Q: The target is a DUF5666 domain-containing protein from the Bacteroidota/Chlorobiota group: MKNTLLIALLTSLLIAFTSCGHQTDAVESGTYDGTVKEVEAEKSEIYVETKDGKTLELYFIEKTRLTKNGEVVEFSALKEGQKVTVKVEKVGKRLDPLKVQIKE

The starting nanobody is: QVQLQESGGGLVQAGGSLRLSCAASGRIDYLIFRGWYRQAPGKEREFVATISVMGVTTYADSVKGRFTISRDNAKNTVYLQMNSLKPEDTAVYYCAAQELRGRGGSFGGVSTVAYWGQGTQVTVSS

A model of the two together, with the target as the first chain:
Amino acid sequence: MKNTLLIALLTSLLIAFTSCGHQTDAVESGTYDGTVKEVEAEKSEIYVETKDGKTLELYFIEKTRLTKNGEVVEFSALKEGQKVTVKVEKVGKRLDPLKVQIKE
Amino acid sequence: QVQLQESGGGLVQAGGSLRLSCAASGRIDYLIFRGWYRQAPGKEREFVATISVMGVTTYADSVKGRFTISRDNAKNTVYLQMNSLKPEDTAVYYCAAQELRGRGGSFGGVSTVAYWGQGTQVTVSS
Repeated sequence: MKNTLLIALLTSLLIAFTSCGHQTDAVESGTYDGTVKEVEAEKSEIYVETKDGKTLELYFIEKTRLTKNGEVVEFSALKEGQKVTVKVEKVGKRLDPLKVQIKE
Repeated sequence: QVQLQESGGGLVQAGGSLRLSCAASGRIDYLIFRGWYRQAPGKEREFVATISVMGVTTYADSVKGRFTISRDNAKNTVYLQMNSLKPEDTAVYYCAAQELRGRGGSFGGVSTVAYWGQGTQVTVSS
């Protein structure tokens, strides 16, 4: 998104940059194993680093299921460092988590 | 694609309580937040409260401790319980919903809202 940032600067922006300092990756729809890199509870958002080194930014949507040991759990069960399996759907540039399974 | 319908507004005396309801219908599966905003006469629409899909709540400072947002997933309905009402709470209250439009973004501001209800009047008399 380099060109998008340059265009925004020319329009004399001062909405505070949403400081997503995270580098995130686009992936195809599918299931990925990874580790929770960051949890932003107020946004119901996690960053997951996949085994092949990609960083997925995942915002929970109404249909997202969060489980641990096969049981639905509260969002507060997500912690940085946990191993997860995530099933995602790519919708344009967005990744929608359909399932998030906490493994350990 | 999402319709939001508020109910529960009305006239109440200061110190009283009201409960607002907002039923959602349509393509709700992709919503990330629902919330309440309000607009008093002559003022800009302002944030009141939000609730995420996983139940995390956030409140404006002016309503903390008095208002509670909650959700009933079976009815696809979000509520705003308003206690200890003050004349300053007089406003049209709008139900709102946000849907993420790409990767990342801001949350909670009026400009981030994708769907609005028609609004319900709350009037708090002295």

Where do they meet?

A: Numbering each chain sequentially, the binder's CDR1 lies along target I61, E62 and K63. CDR2 reaches target S44 and a hydrophobic patch around F60, while CDR3 covers Y59, K93 and R94. All structures and effects on binding here are model predictions, with nothing measured.

Q: What does D to M at position 29 in CDR1 do?

A: It is computed to be neutral, so the start remains the running best. Both residues rest against target K63 and form backbone hydrogen bonds with E62 and K63, which suggests the negative charge is dispensable.

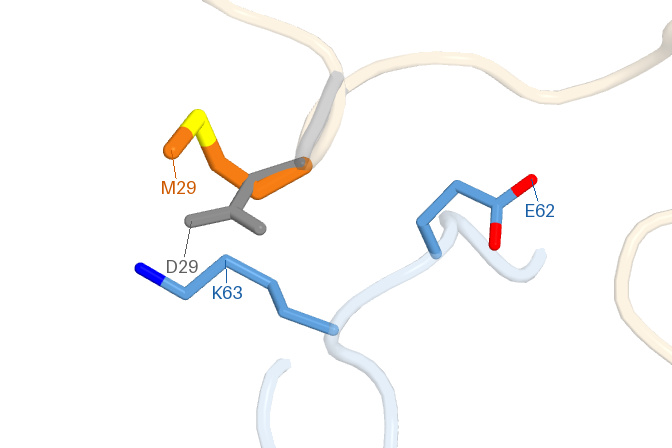
D to M at position 29, old side chain gray and new orange, with target E62 and K63 in blue. Each close-up shows one of several predicted models, with close polar atoms joined by dashes; only those that persist from model to model count as bonds in the text.

Q: And V to Q at position 53, with R to Y at 103?

A: The calculation disfavors this design. V53 in CDR2 sits against target F60, I61 and E62; R103 in CDR3 hydrogen-bonds to the target backbone at T24 and D25. The variant has no reliable pose, so its contacts are unknown.

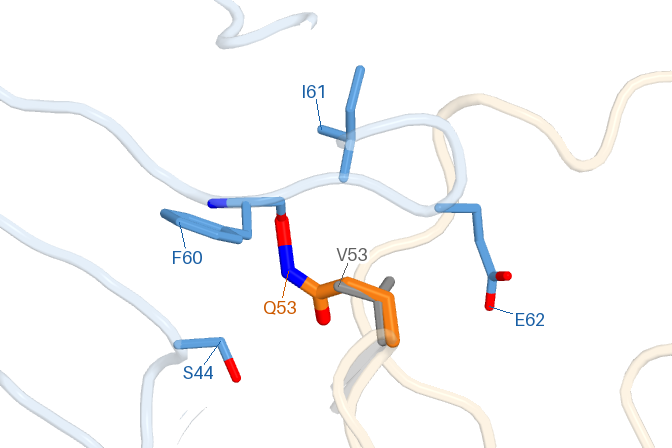
V to Q at position 53, beside target F60, I61 and E62.

Q: What about D to Y at position 29 and M to L at 54?

A: That is computed to be unfavorable, with no dependable placement. M54 in CDR2 nestles among target S44, F60, L66 and F75. Branched leucine may fit less well than flexible methionine, though either mutation could be responsible.

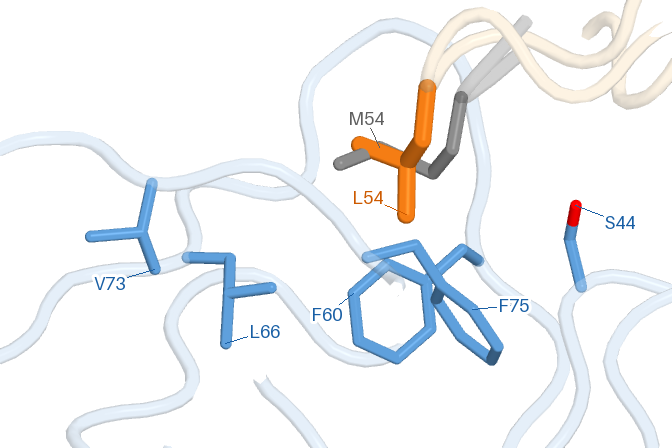
M to L at position 54, among target F60, L66 and F75.

Q: How about M to W at position 54, with F to Y at 107?

A: This is also disfavored, and the pose is uncertain. Tryptophan might crowd methionine's patch, or the added hydroxyl might disturb CDR3 where F107 meets target K43 and Y59.

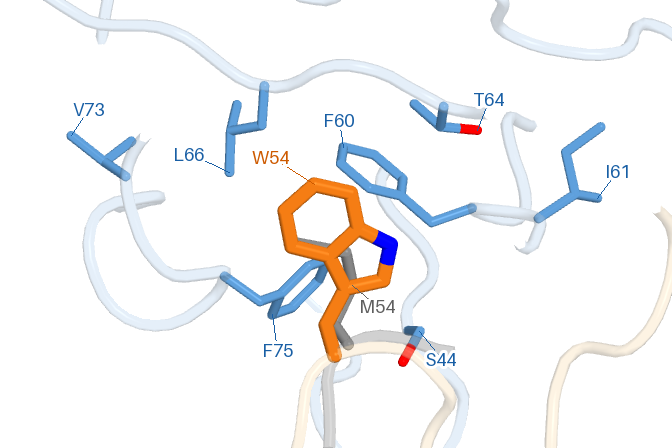
M to W at position 54, among target F60, L66 and F75.

Q: What follows from S to A at position 52 and S to P at 106?

A: The pair is computed to be unfavorable and cannot be placed confidently. Alanine lacks the hydroxyl with which S52 in CDR2 bonds to target S44. S106 has no stable target contact, but proline could reshape CDR3.

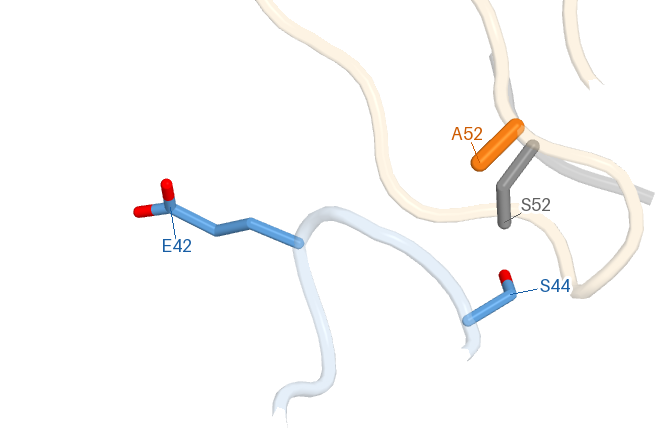
S to A at position 52, near target E42 and S44.

Q: And Y to D at position 30, with R to T at 103?

A: The calculation disfavors them, leaving the pose unresolved. Y30 in CDR1 lies against target I61 and K63 and hydrogen-bonds to the latter. Both replacements are shorter and may not reach the old partners.

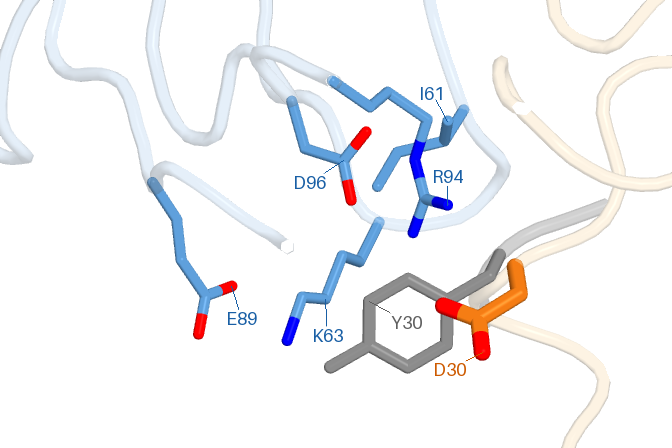
Y to D at position 30, overlaid on the earlier pose near target I61 and K63.

Q: What about Y to F at position 30 and R to K at 34?

A: This design is computed to be unfavorable, with no trustworthy pose. Phenylalanine lacks tyrosine's hydroxyl, and lysine may not reproduce the salt bridge from R34 in CDR1 to target E62. Their effects cannot be separated.

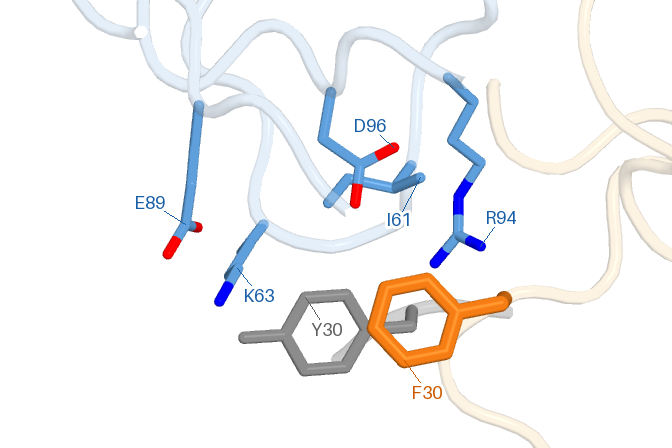
Y to F at position 30, near target I61 and K63.

Q: How do L to N at position 31 and F to L at 107 fare?

A: They are disfavored, and the new contacts are uncertain. L31 in CDR1 bonds to target E62 backbone to backbone. Asparagine might alter that loop, while leucine offers target K43 and Y59 less surface than a ring.

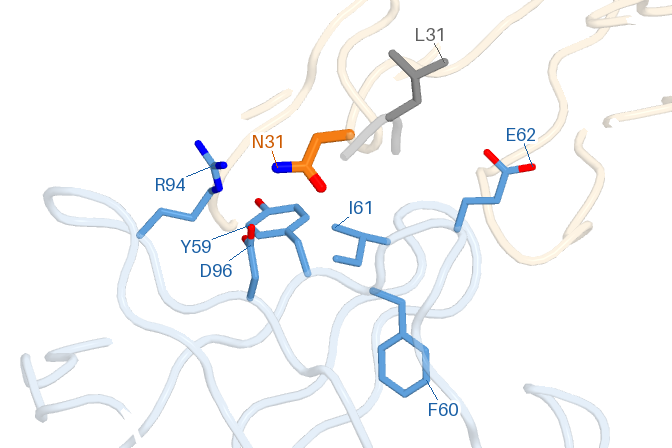
L to N at position 31, near target I61 and E62.

Q: And D to R at position 29 alone?

A: It is computed to be unfavorable, without a settled pose. Since methionine is tolerated here, a plausible cause is repulsion between arginine and target K63, which D29 touches.

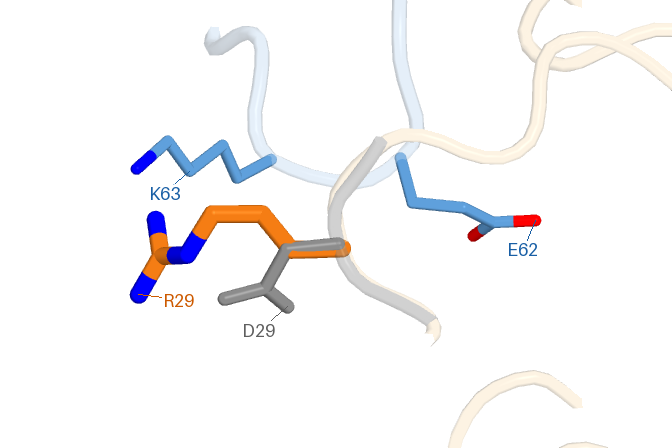
D to R at position 29, overlaid on the earlier pose beside target E62 and K63.

Q: What of Y to G at position 30 with S to A at 52?

A: The calculation disfavors the combination and finds no convincing pose. It removes both the ring against target I61 and K63 and the hydroxyl bonded to target S44; either could matter.

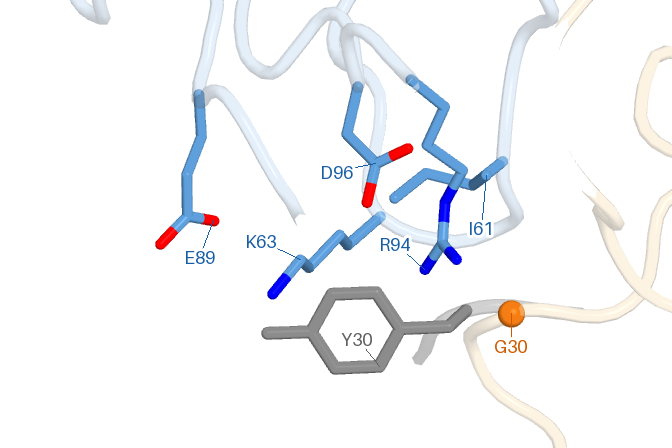
Y to G at position 30, near target I61 and K63.

Q: What does S to T at position 52 do?

A: It is strongly favored by the calculation and becomes the running best. Threonine keeps the hydrogen bond to target S44 and adds packing against K43 and S44, so its methyl group probably fills spare room. Elsewhere, binder I32 gains contact with target Y59 and binder E99 forms a salt bridge to target R94, although binder R103 loses its bond to T24.

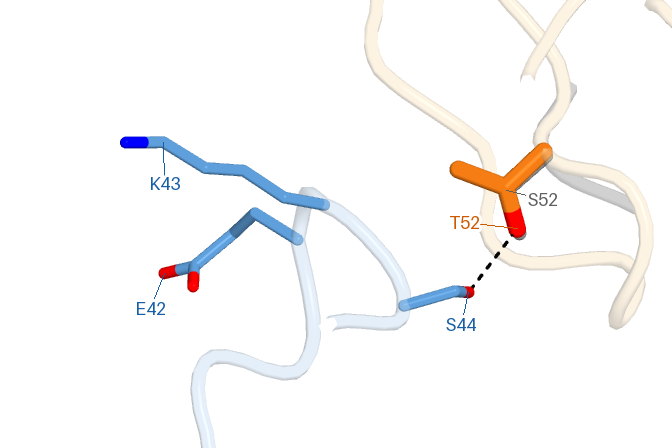
S to T at position 52, beside target E42, K43 and S44.

Q: With T52 kept, what about Y to G at position 30 and G to P at 102?

A: That design is computed to be strongly unfavorable, with no reliable placement. Beforehand, Y30 leans on target K63, whereas G102 in CDR3 only grazes target K93 and R94. Losing the ring or stiffening the loop could be responsible.

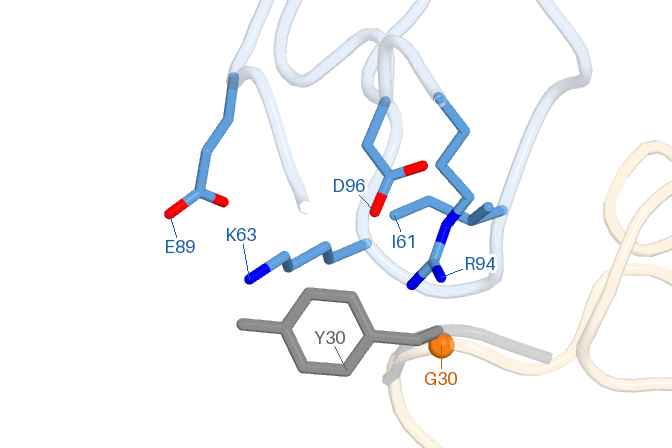
Y to G at position 30, with target I61, K63 and R94.

Q: And L to N at position 100, with G to P at 102?

A: This CDR3 pair is favored and joins the running best. L100 contacts target Y59 and makes a backbone hydrogen bond to R94. N100 instead lies against target I61 and R94, hydrogen-bonding to D96 and the L95 backbone, while P102 meets target K93. Binder E99 loses its salt bridge. An amide seems to suit these polar partners, and proline may steady the loop, but neither earns sole credit.

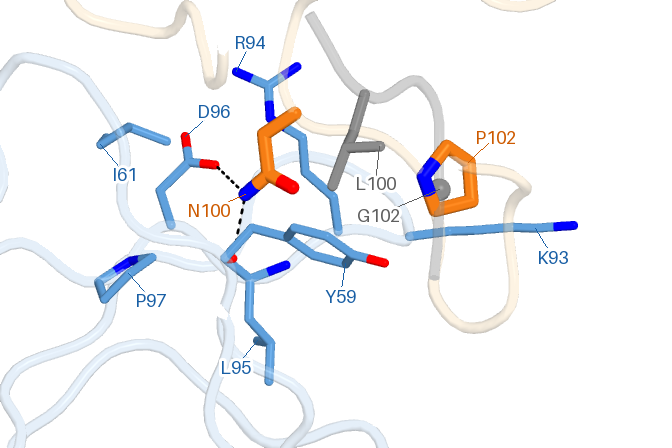
L to N at position 100 and G to P at 102, with target K93, R94, L95 and D96.

Q: How about L to I at position 31 and V to G at 56?

A: Together they are computed to be favorable, and both carry forward. I31 keeps the backbone bond to target E62. In CDR2, G56 largely gives up valine's contact with target E42, while binder T52 gains a hydrogen bond to E42's backbone and binder M54 a backbone bond to target S44. Glycine may let the loop settle, though isoleucine could also contribute.

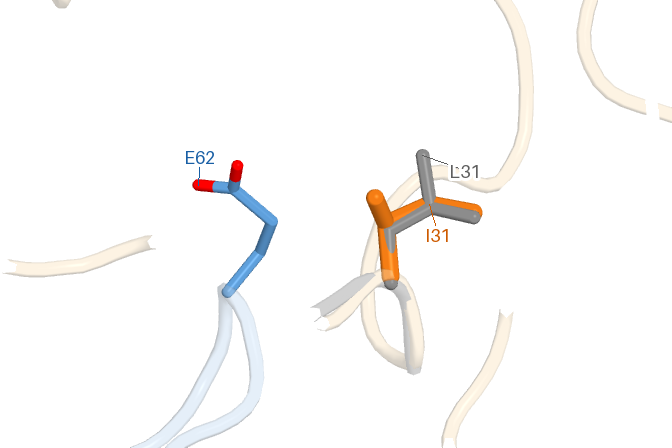
L to I at position 31, beside target E62.

Q: What about T to R at position 58 and P to Q at 102?

A: The calculation disfavors this design. Either residue at 58 in CDR2 only brushes target E42, and Q102 contacts target K93 as proline does. Binder T52 loses its bond to E42, but binder G104 gains one to target E57, so the contacts offer no clear explanation.

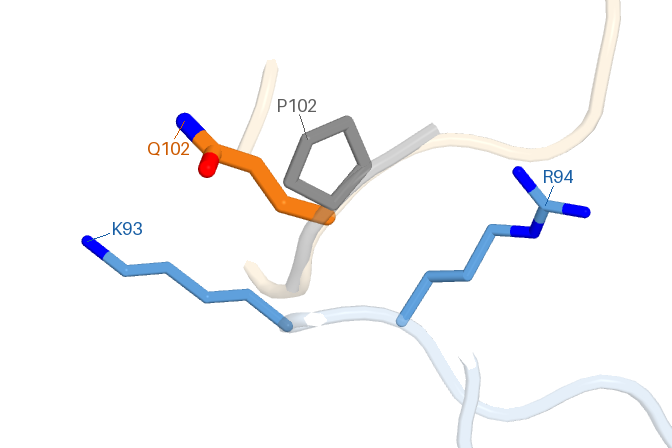
P to Q at position 102, beside target K93 and R94.

Q: And T to N at position 52, with T to R at 57?

A: These are strongly disfavored. N52 retains hydrogen bonds to target E42 and S44 but loses the packing against K43; R57 loses threonine's faint contact with E42. Binder I32 and F107 also lose contact with target Y59 and K43, respectively. Hydrogen bonding alone may be insufficient at 52, though R57 could share the blame.

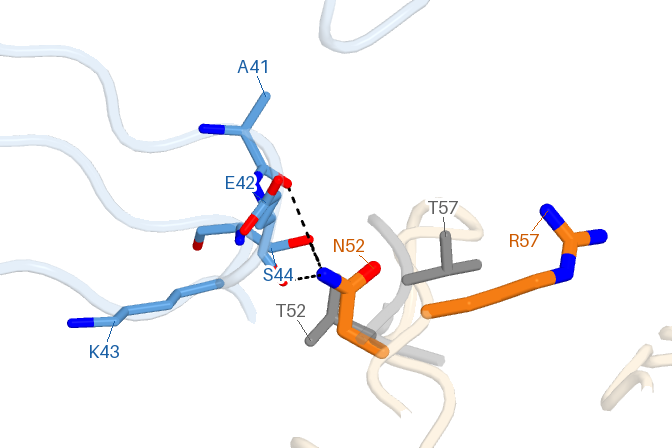
T to N at position 52 and T to R at 57, near target E42, K43 and S44.

Q: What does Y to G at position 30 do alone?

A: It is computed to be strongly unfavorable. Tyrosine covers target I61 and K63, whereas glycine scarcely reaches I61 and R94, and binder T52 loses its bond to target E42. The ring's packing appears important, and glycine may also loosen CDR1.

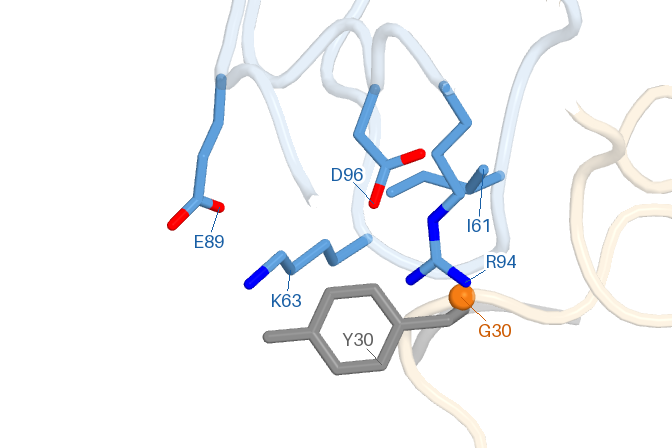
Y to G at position 30, near target I61, K63 and R94.

Q: Which design is best overall?

A: The one carrying I31, T52, G56, N100 and P102, strongly favored over the start and with a confidently predicted interface: QVQLQESGGGLVQAGGSLRLSCAASGRIDYIIFRGWYRQAPGKEREFVATITVMGGTTYADSVKGRFTISRDNAKNTVYLQMNSLKPEDTAVYYCAAQENRPRGGSFGGVSTVAYWGQGTQVTVSS

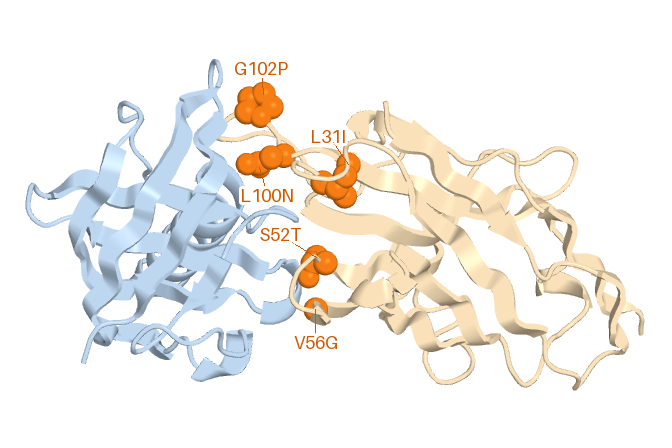
The final complex, target pale blue and binder pale orange, with side chains that differ from the start as orange spheres.

Q: What does this target want from a binder?

A: In CDR1, the predictions favor tyrosine at 30 against target I61 and K63, flanked by backbone hydrogen bonds from 29 and 31. Binder R34 and framework R71 form salt bridges with target E62.

In CDR2, they favor threonine at 52, which both hydrogen-bonds and packs, with hydrophobic V53 and M54 against target F60. G56 is favored together with I31. In CDR3, they favor polar N100 paired with P102 along target K93 to D96, retaining R103 by target T24 and D25 and aromatic F107 against K43 and Y59.

They argue against arginine at 29 and glycine at 30. Alanine or asparagine at 52 and leucine or tryptophan at 54 also look risky, though that evidence comes only from paired mutations.